Minibinder design against a Gemmatimonadota eL8/eL30/eS12/Gadd45 domain protein

Target, a ribosomal protein eL8/eL30/eS12/Gadd45 domain-containing protein: MGTTPAAASEPLLRLLGLGVRARTVVLGVEPVRTALKAGKIVCVIAAADLSPRANEKVVRLAQAKKIPVVPGPTAGELGERLGRPAIMVAGVLDRALARGLMQSARVEPRRED

Starting binder: QYWVAPMIKAKSEEELIRKALKKLIKELNLPPEKAFDKPILEKIVATGNVRARAYEEDGYLYANVFILKN

All structures and outcomes here are model predictions, and none comes from an experiment.

Candidate 1. With W3K in the binder's first strand, predicted binding is weaker. W3 lies against target V70 and P71, whereas the lysine variant cannot be placed reliably. A flexible, charged side chain is probably a poor substitute for a broad ring on this nonpolar patch.

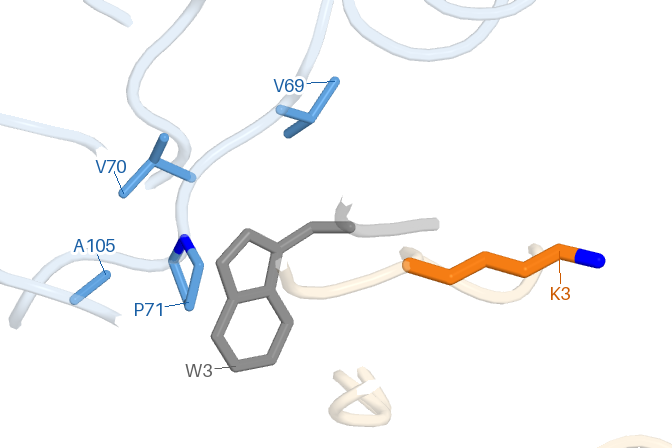
W3K near target V69, V70, P71 and A105, with the old side chain gray, the new one orange and target residues blue. Dashes in these pictures mark polar contacts in a single prediction; some don't hold up in repeat predictions, and the text doesn't count them.

Candidate 2. Q1W at the binder's N-terminus and K43G in its second helix together make binding less likely, by the model. Q1 hydrogen-bonds to target R106, while K43 has no lasting contact. The new pose is uncertain, so either the loss of a polar partner or a helix loosened by glycine could be responsible.

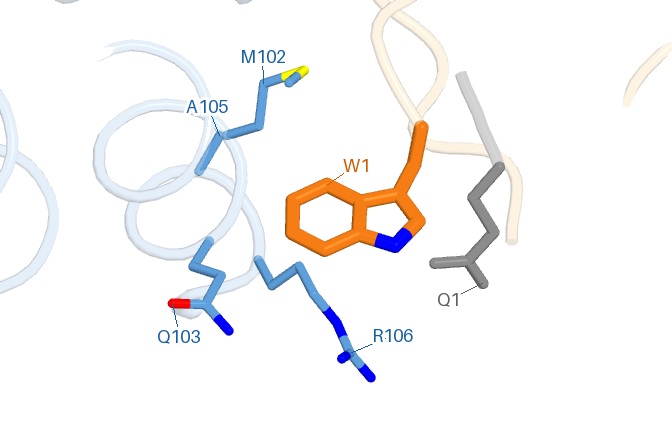
Q1W near target M102, A105 and R106.

Candidate 3. The second-strand replacements R51V and R53V are expected to hurt. R51 rests on target P71 and hydrogen-bonds to the backbone of A105, and R53 lies against target A48 and D49. Valine has neither arginine's reach nor its hydrogen-bond donors, which may be why no dependable pose emerges.

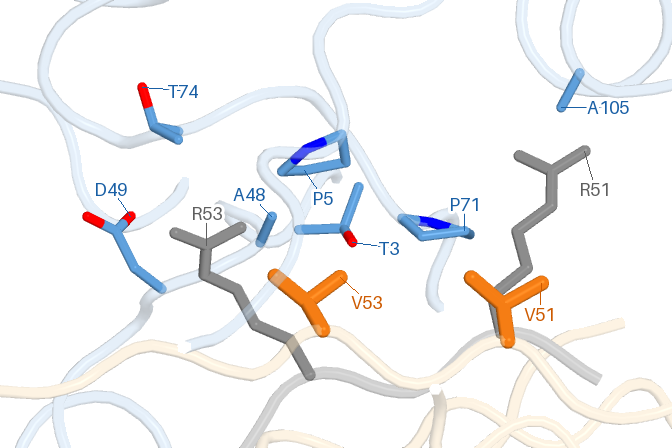
R51V and R53V near target A48, D49, P71 and A105.

Candidate 4. With P6F in the first strand, predicted binding is much stronger. P6 only grazes target Q63, and F6 has no consistent target contact, although the binder's M7 now reaches target S51. The benefit may be indirect, since removing proline restores a backbone NH and can let a strand take a more regular shape. This becomes the template.

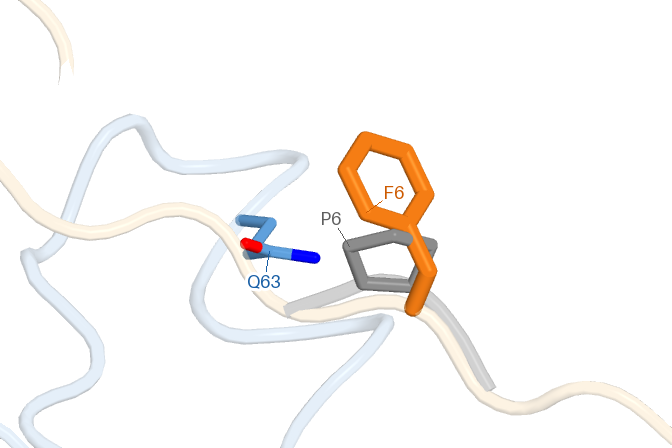
P6F near target Q63.

Candidate 5. Computed binding goes down when M7L in the first strand is paired with R51M in the second. L7 keeps methionine's contacts with target P52 and N55 but misses S51. M51 lies on target P71 but cannot make arginine's hydrogen bond to the A105 backbone. The pose also shifts and Q1 loses its bond to target R106, so no single cause stands out.

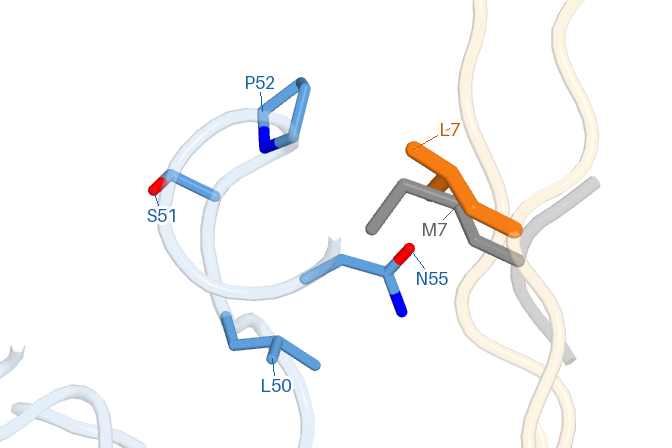
M7L near target L50, S51, P52 and N55.

Candidate 6. T47S, in the second helix, leaves predicted binding about the same. Threonine brushes target V107, and serine makes no regular contact, so the missing methyl group seems to matter little. The binder's R53 gains a contact with target D49, but the template stays as it is.

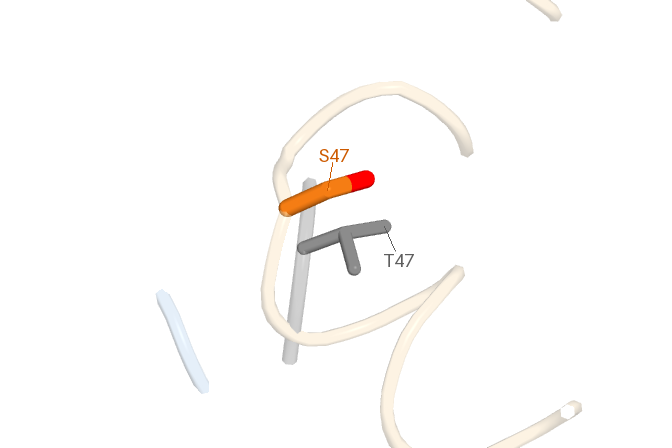
T47S, with no target residue close enough to draw.

Candidate 7. A binder with M7V in the first strand and A52T in the second is predicted to bind far more weakly. The shorter V7 retains target P52 and N55 but loses S51, and position 52 of the binder has no steady contact before or after. Q1 trades its bond to target R106 for backbone bonds to E108, and W3 bonds to the target's A105 backbone. These changes do not readily explain so large a drop.

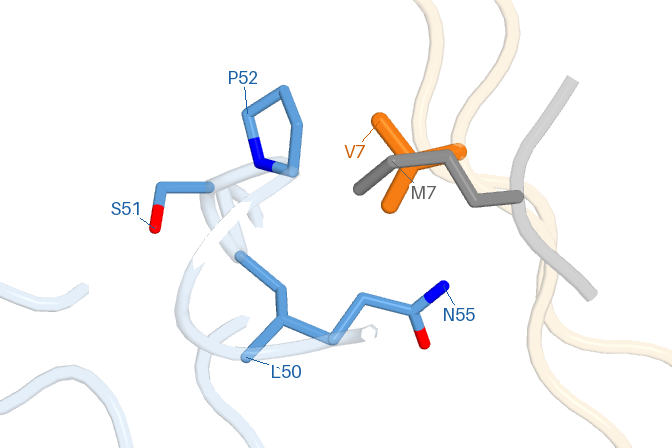
M7V near target L50, S51, P52 and N55.

Candidate 8. R51N on its own is expected to hurt. The hydrogen bond to the backbone of target A105 disappears, and N51 only skims target T4 and P71. Taken with the valine and methionine variants, this suggests that the position needs both length and a hydrogen-bond donor.

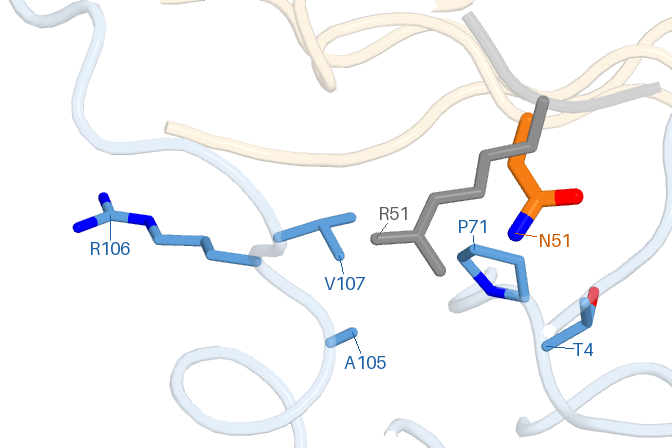
R51N near target T4, P71 and A105.

Candidate 9. A35V, in a binder loop, makes computed binding go up. Neither side chain has a steady target contact. R53 picks up target D49, but it does so in candidate 6 without benefit, so the contacts leave the gain unexplained. A35V joins P6F in the template.

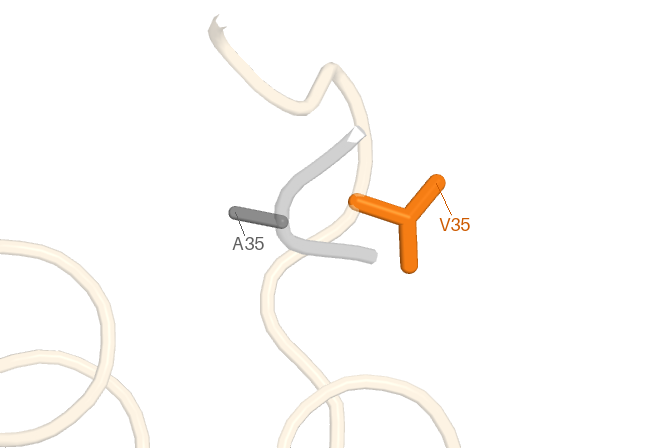
A35V, with the old binder laid onto the new pose and no target residue close enough to draw.

Candidate 10. With V65F in the third strand, the binder is predicted to bind more tightly. Neither residue engages the target, and two contacts are lost: W3 with target V70, and A5 with target V69. The larger ring may improve packing within the binder, though the interface offers no explanation. V65F is carried forward.

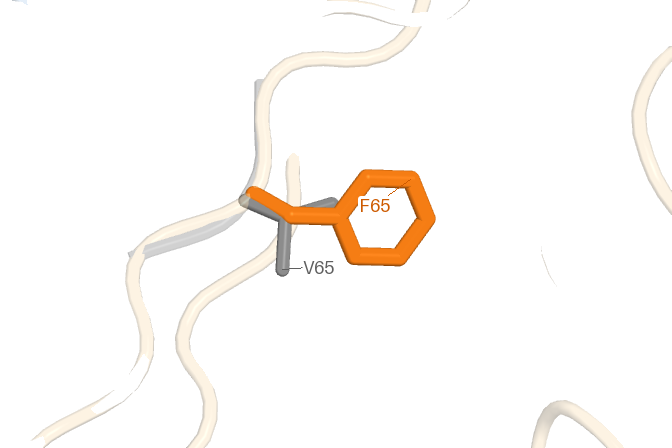
V65F, with no target residue close enough to draw.

Candidate 11. W3A makes binding much less likely, by the model. The ring that covers target P71 gives way to a methyl group that hardly reaches target Q63 and V69. The binder's L68 now meets P71, while Q1 loses its bond to target R106. In this pose, alanine probably leaves too much of the nonpolar patch uncovered.

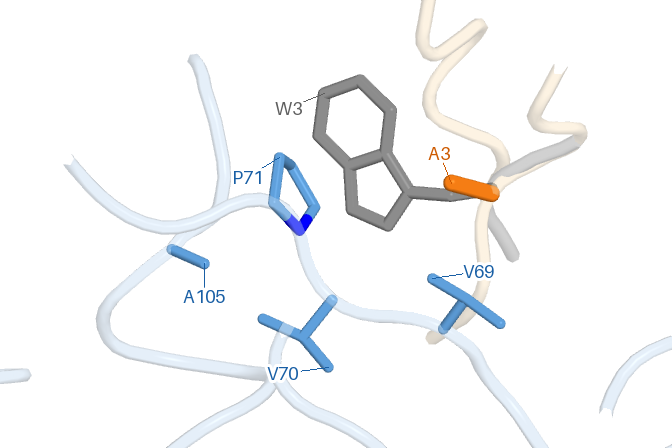
W3A near target V69, V70, P71 and A105.

Candidate 12. Predicted binding is weaker with F66Y in the third strand. Y66 keeps phenylalanine's contacts with target A46 and P71 and adds a hydrogen bond to the backbone of A47. That bond may not repay the cost of taking a hydroxyl group out of water and fitting it into a largely nonpolar site.

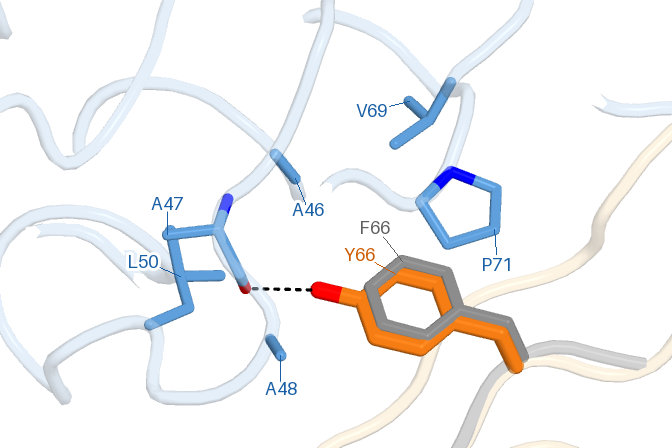
F66Y near target A46, A47 and P71.

Candidate 13. Combining W3Y with the second-strand replacement Y55F sends computed binding sharply down. Y3 stays on target P71 and adds a bond to the A105 backbone. F55, lacking a hydroxyl, loses the bond to the target's L50 backbone and contacts P52 in place of D49. N64 also stops resting on target L50, while R51 gains a salt bridge to target E108. A looser hold on the L50 loop is a plausible cause, but the two replacements cannot be separated.

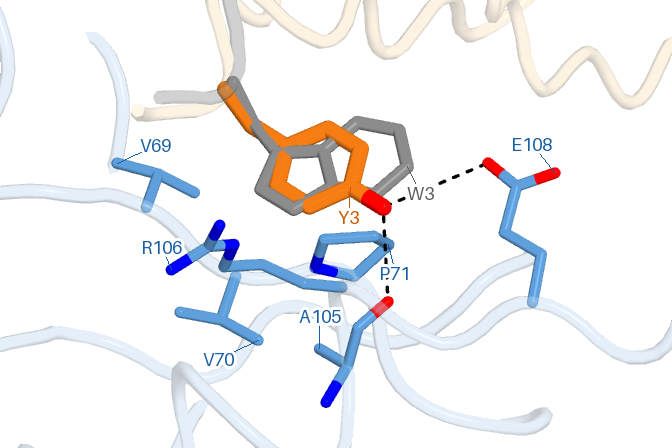
W3Y near target V70, P71, A105 and E108.

Candidate 14. W3R is expected to hurt a great deal. Arginine leaves target P71 for V69 and V70 and hydrogen-bonds to the M102 backbone. A5 and L68 gain contacts with target V69 and P71 respectively, but Q1 loses its bond to target R106. As with lysine, a positive charge seems ill suited to this nonpolar surface.

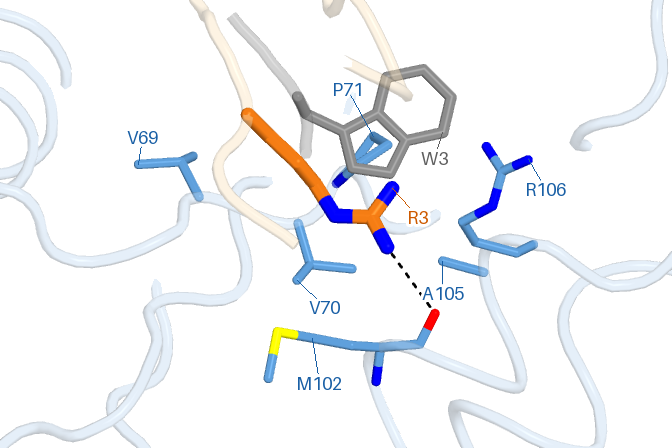
W3R near target V69, V70, P71 and M102.

Candidate 15. When W3A is accompanied by G48Q in a binder loop, predicted binding is stronger. A3 again only grazes target Q63 and V69, Q1 loses target R106, and neither G48 nor Q48 has a steady contact. However, the pose shifts and the binder's Y2 settles onto target P68, V69 and V70, apparently replacing the aromatic cover that W3 provided. G48Q is the only difference from candidate 11, so it accounts for the reversal, perhaps by restricting the loop, although its effect with W3 present is untested. Both replacements enter the template.

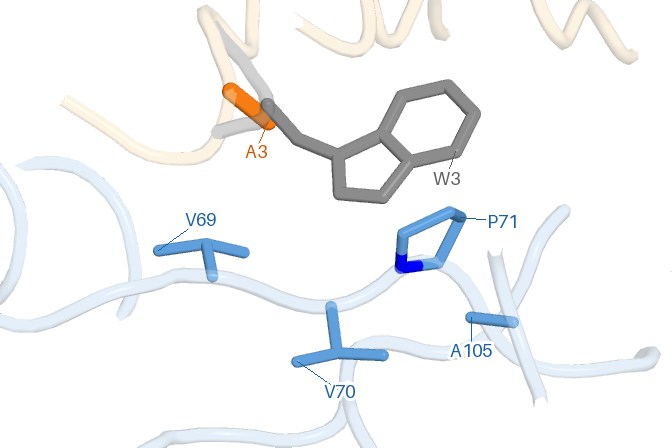
W3A near target V69, V70, P71 and A105.

Candidate 16. With Y2L near the N-terminus and M7Q in the first strand, the binder is predicted to bind much more weakly. Y2 spans target P68, V69, V70, M102 and R106 and hydrogen-bonds to the M102 backbone, whereas L2 keeps only P68. Q7 holds target N55 and bonds to the L50 backbone but gives up P52, and K69 loses its backbone bond to target R106. Removing the ring looks costly, though M7Q may contribute.

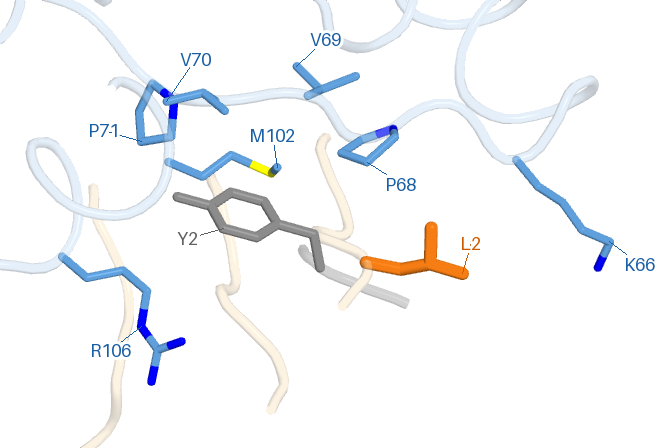
Y2L near target P68, V69, V70, M102 and R106.

Candidate 17. A5V in the first strand and Y55M in the second together lower computed binding. V5 retains the backbone bond to target Q63 and adds contacts with V59 and V69. M55 cannot make tyrosine's bond to the target's L50 backbone and only brushes that loop. The pose shifts, giving Q1 and A3 backbone bonds to target M102 and V69 respectively, but pulling Y2 off P68, V69 and V70. The weakened hold of both tyrosines probably outweighs the gains, and the template is unchanged.

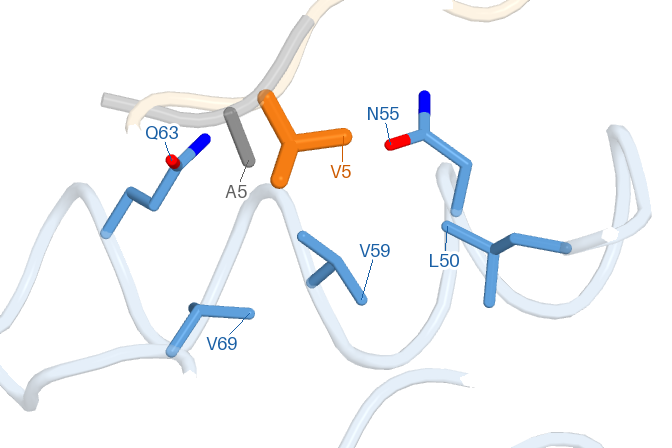
A5V near target V59, Q63 and V69.

The best design is candidate 15, which carries W3A, P6F, A35V, G48Q and V65F. Its modelled interface is confident, and its predicted binding is far stronger than that of the starting binder.

Final binder: QYAVAFMIKAKSEEELIRKALKKLIKELNLPPEKVFDKPILEKIVATQNVRARAYEEDGYLYANFFILKN

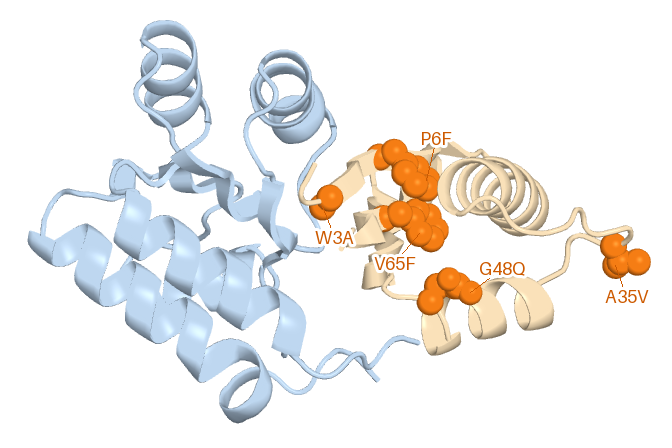
The final complex, with the target pale blue, the binder pale orange and side chains that differ from the start as orange spheres.

The predictions favor aromatic cover for the target's nonpolar stretch from P68 to P71. This comes from the binder's W3 in the earlier pose, or from Y2 when A3 is paired with Q48. F66 and L68 complete the cover at P71. Around the target's A48 to N55 segment, the favored binder has M7 and Y62 against P52, R53 against A48 and D49, and Y55 and N64 hydrogen-bonding to the loop backbone. R51 supplies a long donor for the target's A105 backbone, and the backbones of A5 and K69 bond to target Q63 and R106. The support for M7, R53 and Y55 comes from paired replacements, and Y62, N64 and L68 are never varied.

The predictions disfavor a positive charge at binder position 3, W3A without G48Q, a hydroxyl on F66, and a shorter side chain at 51. Added hydrogen bonds often accompany weaker predicted binding, while the favored F6, V35, Q48 and F65 make no steady target contact, so positions that may shape the binder deserve as much attention as those at the interface.